Designing a minibinder against a RelE/ParE family toxin

The target was a type II toxin-antitoxin system RelE/ParE family toxin from Aurantiacibacter xanthus.

Target sequence: MLAKNVQLCDRGMRLIGRPLLLRMAEDADENLQDDLRAFAAEVETASWNSSKSLKRAFPEARIEGRRALVDLDERHCAVIIVDYERSVTVVEYAGLRAEYQTAAATAAKSGRRK

Starting minibinder: VSVLTEEDEEFIDLIIKEYAFVVKIYKAFVKEVKKKGGSSKAKYLLKKFKWIAEKTINELDKALERFQKRRLRRAKKKKQ

Structure prediction before any mutation:
Amino acid sequence: MLAKNVQLCDRGMRLIGRPLLLRMAEDADENLQDDLRAFAAEVETASWNSSKSLKRAFPEARIEGRRALVDLDERHCAVIIVDYERSVTVVEYAGLRAEYQTAAATAAKSGRRK
Amino acid sequence: VSVLTEEDEEFIDLIIKEYAFVVKIYKAFVKEVKKKGGSSKAKYLLKKFKWIAEKTINELDKALERFQKRRLRRAKKKKQ
């Protein structure tokens, strides 16, 4: 069950943007709801200090800089931005992977690349 | 649905910094209360500040949700 209230945790990574996960969970079947809960729990109990430790938690994550795309199931993903120094994780996106990737490709085409 | 613009990156950085600041202040307050021996007044003030901090963080979550809804609307307009 996804927590609806913010908790002040004295250890681990802080997760900001739970409403995006909650929105997705409202329309999700029980399997996806379980995956969302496991994802949130994994992030909130993490002690990541680098992309290597993030990759250990999510071996199939696609990491680019501070951003990581984590598959939730065959069609859904969460995209997070991690500030390792401050131990904060922000949910940038939660939803269909194809929609995120399409938006990213469109933005790259418009010249917002590094 | 989204790729971050420079403005979007600044907003995300602001969210992260504000959250970290609130947590830092809370931890400092907890430490100060412990130094004072945990008097009834100090414990009351800590509980009150914790509530304020949690409310502040909840508002950051809401702001992020509104931000994402706006990005979704922007993406739809670009397709037209």

All structures and changes in binding described here came from computation, not from measurement.

The first round paired Val3Arg with Asp13Thr and was predicted to be neutral. In the binder's opening loop, Val3 had rested on the target's Ala104, whereas arginine formed a salt bridge with the target's Glu64. On the binder's first helix, threonine replaced Asp13's salt bridge to the target's Arg66 with a hydrogen bond. Gains and losses may have offset each other, and the starting sequence remained the best design so far.

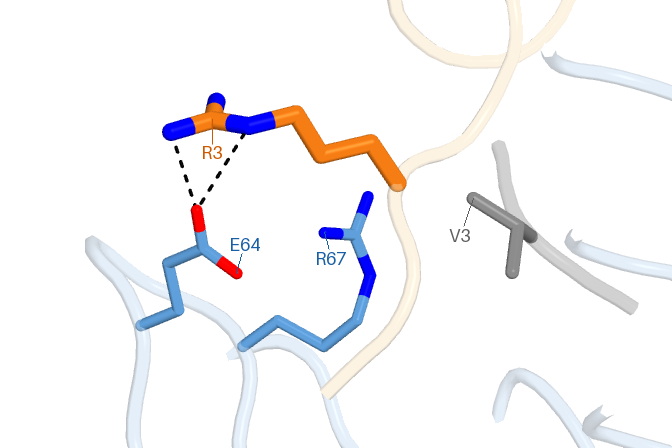
Val3Arg near the target's Glu64 and Arg67, with the old side chain in gray, the new one in orange and target residues in blue. Only one of the repeated predictions is pictured each time, with dashes for its possible hydrogen bonds; only those that persist from model to model count as bonds in the text.

Ile12Ala and Tyr19Leu, both in the first helix, were predicted to be strongly deleterious together. Ile12 had packed against the target's Ile81, while Tyr19 had lain against the target's Arg14, Ile16 and Val88 and hydrogen-bonded to that arginine. The variant could not be placed reliably on the target. Both mutations shrank a side chain that covered nonpolar surface, so either could have been responsible, and both were dropped.

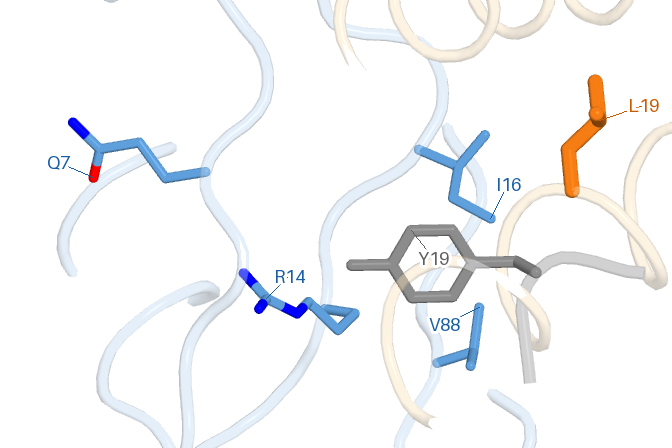
Tyr19Leu overlaid on the earlier pose, beside the target's Arg14, Ile16 and Val88.

Next came Ile57Tyr and Asp61Glu in the binder's second helix, with a neutral predicted effect. Tyrosine kept Ile57's contact with the target's Val6 and also reached the target's Ile16. Glutamate preserved Asp61's contacts with the target's Gly17 backbone and Pro19, and added a hydrogen bond to the backbone of Arg18 between them. The larger side chains fitted, but the binder's Glu54 lost touch with the target's Leu8, and the pair was not kept.

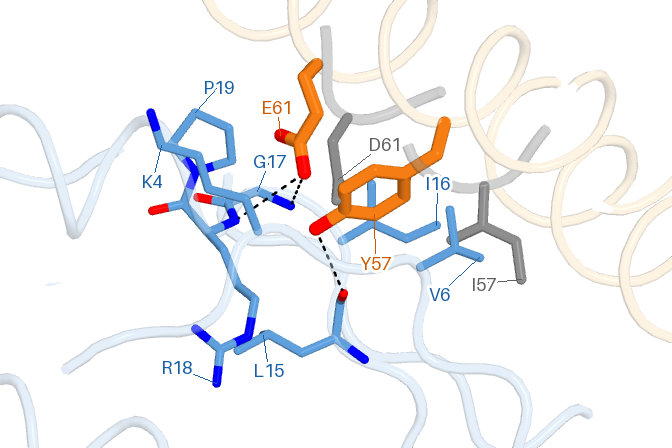
Ile57Tyr and Asp61Glu with the target's Val6 and its stretch from Leu15 to Pro19.

The prediction for Asn58Pro with Asp61Gly was deleterious, and no dependable bound structure emerged. Asn58 had only grazed the target's Val6, but glycine removed the side chain that hydrogen-bonded to the target's Gly17. Proline and glycine also tend to destabilize helices, so the second helix itself may have suffered. Both mutations were discarded.

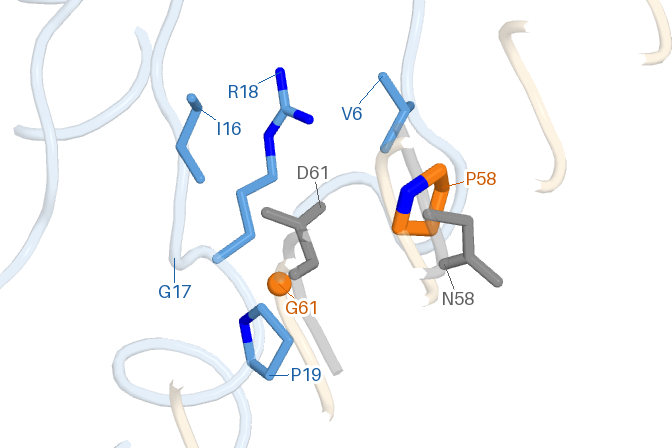
Asn58Pro and Asp61Gly overlaid on the earlier pose, near the target's Val6, Gly17 and Pro19.

Ala20Gly and Tyr26Lys, in the first helix, came out neutral in the prediction. Without alanine's methyl group, binder position 20 hardly reached the target's Arg86. Lysine gave up Tyr26's packing on the target's Leu8 but formed a salt bridge with the nearby Asp10. The new charge pair may have made up for the lost packing, and the best design so far stayed unchanged.

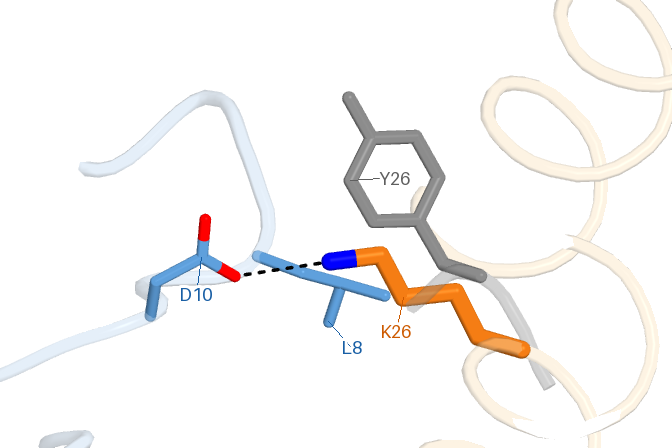
Tyr26Lys beside the target's Leu8 and Asp10.

Round six combined Leu4Ala with Glu65Lys, and predicted binding stayed about the same. Alanine left only a trace of the contact that Leu4 had made from the opening loop with the target's Arg67 and Glu92. In the second helix, Glu65 had touched the target's Leu20 and formed a salt bridge with its Arg23. Lysine packed on the target's Pro19 and Leu20 but put a positive charge beside the arginine. Neither the leucine nor the salt bridge seemed essential here, though the pair was not adopted.

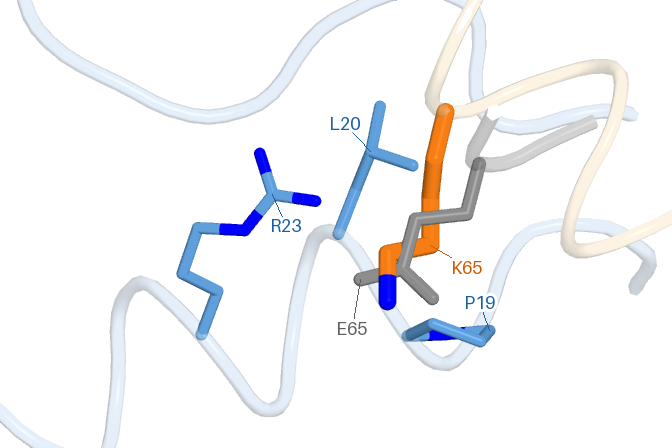
Glu65Lys with the target's Pro19, Leu20 and Arg23.

Ile16Leu with Leu64Lys was predicted to be highly deleterious, leaving the binding mode uncertain. The binder's Ile16 had sat against the target's Asp83, Val88 and Val90, and Leu64 against the target's Ile16 and Val90, so the two helices met over the same strand surface. Putting a charged lysine on that greasy patch was the likelier problem, although leucine's different branching could also have mattered. Neither mutation was retained.

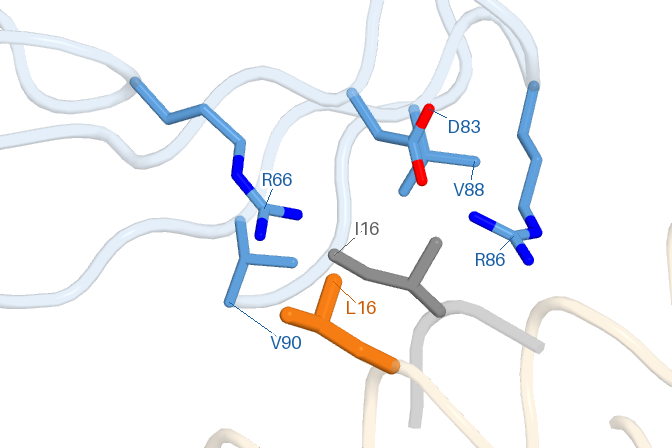
Ile16Leu among the target's Asp83, Arg86, Val88 and Val90.

Tyr19Lys and Glu65Trp were predicted to be strongly deleterious as a pair and were rejected. No trustworthy complex was obtained. Lysine replaced the ring that had covered the target's Ile16 and Val88, and would have brought positive charge near the target's Arg14. Tryptophan added bulk beside the target's Leu20 and could not pair with its Arg23. Since position 65 had accepted a charge reversal, and Tyr19 had been replaced in another poor variant, suspicion fell mainly on losing the tyrosine.

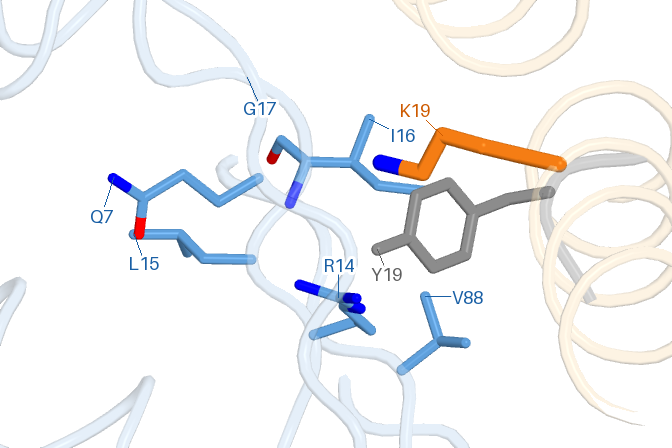
Tyr19Lys overlaid on the earlier pose, near the target's Arg14, Ile16 and Val88.

For Ile16Val with Lys78Phe, the predicted effect was neutral. The shorter valine still touched the target's Asp83 and Val88 but no longer reached Val90. Near the end of the binder's second helix, Lys78 had made no lasting contact, while phenylalanine settled against the target's Thr106 and Lys109. A smaller branched residue at position 16 was apparently tolerable in this combination, which was set aside.

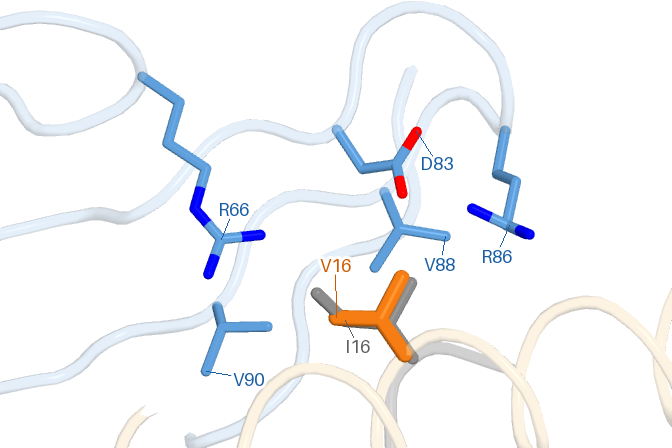
Ile16Val with the target's Asp83, Val88 and Val90.

Glu65Ala and Lys78Tyr were also predicted to be neutral. Alanine lost both the packing on the target's Leu20 and the salt bridge to its Arg23, while tyrosine found the target's Thr106. This again suggested that Glu65 contributed little in the starting design, unless the ring at position 78 was compensating. The starting sequence remained the best design so far.

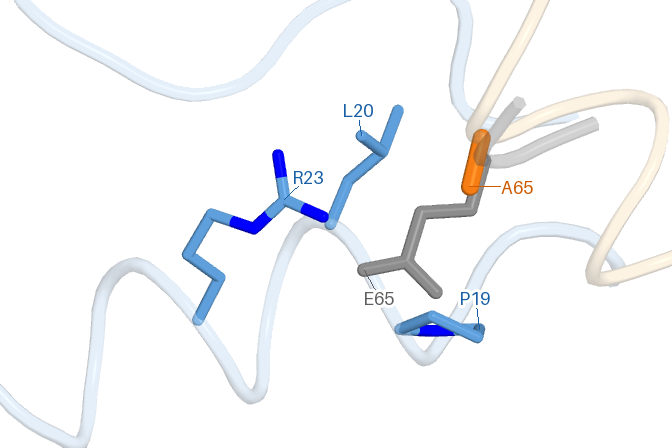
Glu65Ala near the target's Pro19, Leu20 and Arg23.

Asn58Gln, made alone, was predicted to be beneficial. Both side chains only brushed the target's Val6, so direct contacts did not explain the gain. The binder's Lys69 was no longer close to the like-charged Arg23 of the target, and glutamine generally suits a helix better than asparagine, either of which might have helped. This variant became the best design so far.

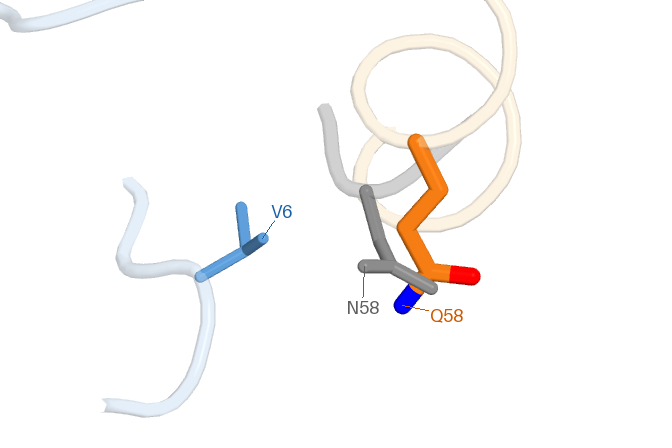
Asn58Gln beside the target's Val6.

On that background, Lys17Arg with Gln68Glu was predicted to be deleterious. Binder position 17 made only glancing contact with the target's Arg86 before and after. Gln68, in the second helix, had packed on the target's Leu20 and Tyr93 and hydrogen-bonded to its Ala94 backbone, whereas glutamate engaged the target's Gly17 and Pro19. The binder shifted, and its Glu9 lost a salt bridge with the target's Arg66. That rearrangement may have cost more than it returned, and the pair was dropped.

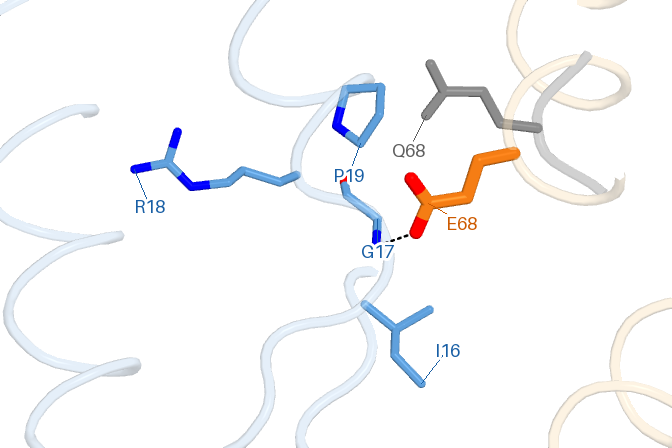
Gln68Glu near the target's Gly17 and Pro19, with the old binder overlaid on the new pose.

Leu64Tyr with Gln68His was predicted to be beneficial. Tyrosine kept leucine's packing on the target's Ile16 and Val90, extended it to Gly17, and hydrogen-bonded to the target's Val91 backbone. That suited a nonpolar patch bordered by an available backbone group. Histidine retained only Gln68's contact with the target's Leu20. The binder shifted here too, bringing its Ile12 onto the target's Val90 and breaking Asp61's hydrogen bond to the target's Gly17. The round could not separate the two mutations, and both were carried forward.

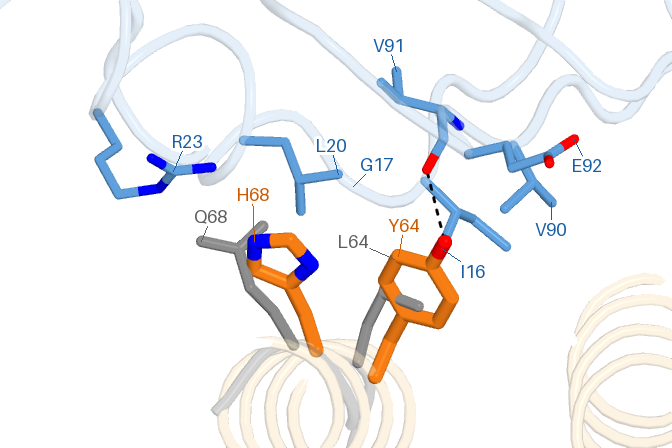
Leu64Tyr and Gln68His with the target's Ile16, Leu20, Val90 and Val91, the old binder overlaid on the new pose.

Glu7Lys and Glu65Asp together gave a beneficial prediction. Position 7, in the binder's first helix, had no persistent target contact with either residue. By this stage Glu65 touched only the target's Pro19, and the shorter aspartate kept that contact while restoring the salt bridge to the target's Arg23. The bridge may have helped in the shifted pose, although it had seemed dispensable earlier and an indirect effect of Lys7 could not be excluded. Both mutations joined the best design so far.

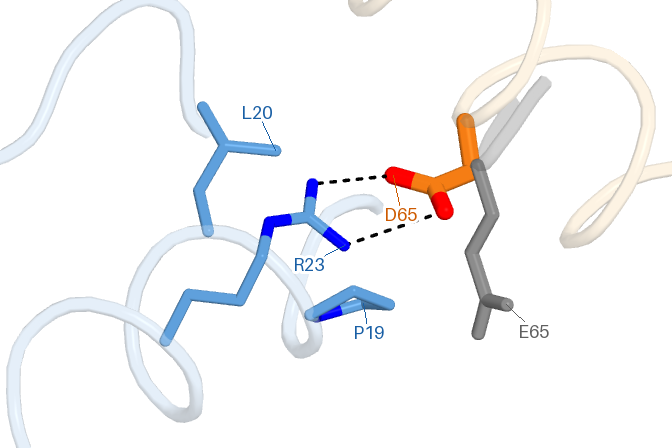
Glu65Asp with the target's Pro19, Leu20 and Arg23.

The single mutation Tyr64Phe was predicted to be deleterious. Phenylalanine covered the same target residues, Ile16, Gly17 and Val90, but had no hydroxyl to offer the Val91 backbone. The binder's Asp65 also slipped off the target's Pro19. Because only the hydroxyl had been removed, this was good evidence that its hydrogen bond mattered beyond the ring's packing. Tyrosine stayed.

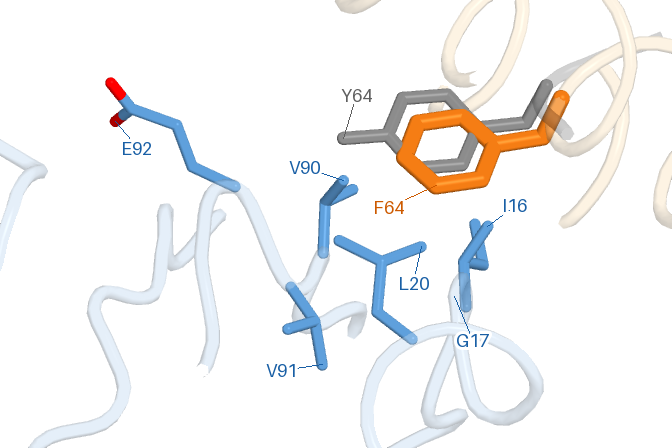
Tyr64Phe near the target's Ile16, Gly17, Val90 and Val91.

Val3Ile with Ile15Met was predicted to have a deleterious effect. In the opening loop, isoleucine left the target's Ala107 for Tyr100, Ala103 and Ala104 on the same helix, and the binder's Val1 lost the target's Tyr93. In the first helix, methionine scarcely touched the target's Ile16, where Ile15 had packed. Looser packing on that strand was a plausible cause, though the loop's movement could have contributed. Neither mutation was kept.

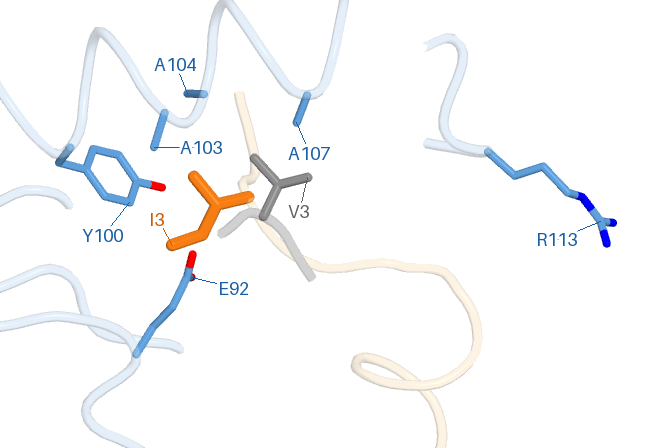
Val3Ile beside the target's Tyr100, Ala103, Ala104 and Ala107.

Ala53Ile with Asp65Thr, both in the second helix, was predicted to be deleterious. Isoleucine touched the target's Leu8, as alanine already had. Threonine lost the salt bridge to the target's Arg23 and most of the contact with its Pro19. This fitted a role for Asp65 in the shifted pose, but the bulkier isoleucine might have shared the blame, and the pair was discarded.

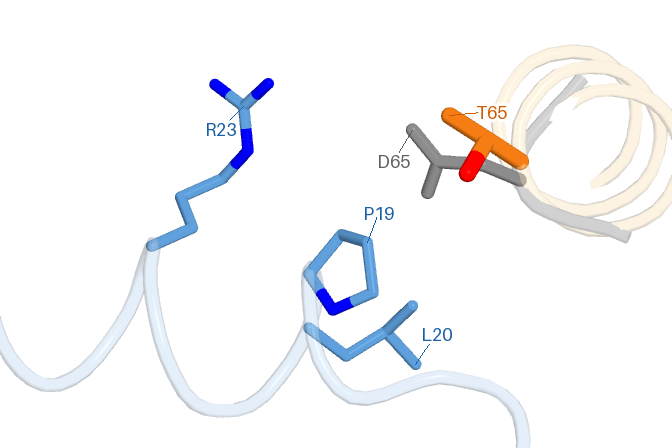
Asp65Thr with the target's Pro19, Leu20 and Arg23.

The best design overall carried Glu7Lys, Asn58Gln, Leu64Tyr, Glu65Asp and Gln68His. It was predicted to bind far better than the starting design, with a confidently modelled interface.

Final sequence: VSVLTEKDEEFIDLIIKEYAFVVKIYKAFVKEVKKKGGSSKAKYLLKKFKWIAEKTIQELDKAYDRFHKRRLRRAKKKKQ

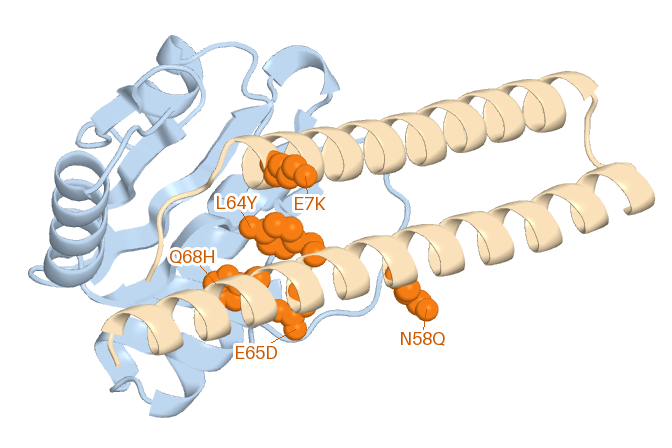
The final complex, with the target in pale blue, the binder in pale orange and the mutated side chains as orange spheres.

The predictions favored a binder whose two helices covered the target's strand residues Ile16, Ile81, Val88 and Val90. Branched nonpolar side chains at binder positions 12, 15 and 16 and tyrosine at 19 supplied much of that cover, although these were only ever changed alongside other positions. The clearest preference was for tyrosine at binder position 64, combining a ring for packing with a hydroxyl for the target's Val91 backbone. Glutamine was favored over asparagine at binder position 58, for less obvious reasons.

Around that core, the final model placed the binder's acidic residues against the target's arginines: Glu9 with Arg66 and Arg67, Asp13 with Arg66, Asp61 with Arg14, and Asp65 with Arg23. The binder's His68 rested on the target's Leu20, and its Tyr26, Ala53 and Ile57 on the target's Leu8. These edges often tolerated change, and extra contacts there or at binder position 78 did not ensure a gain. The predictions argued against combinations that shrank both binder positions 12 and 19, put lysine at 19 or 64, or introduced proline and glycine into the second helix.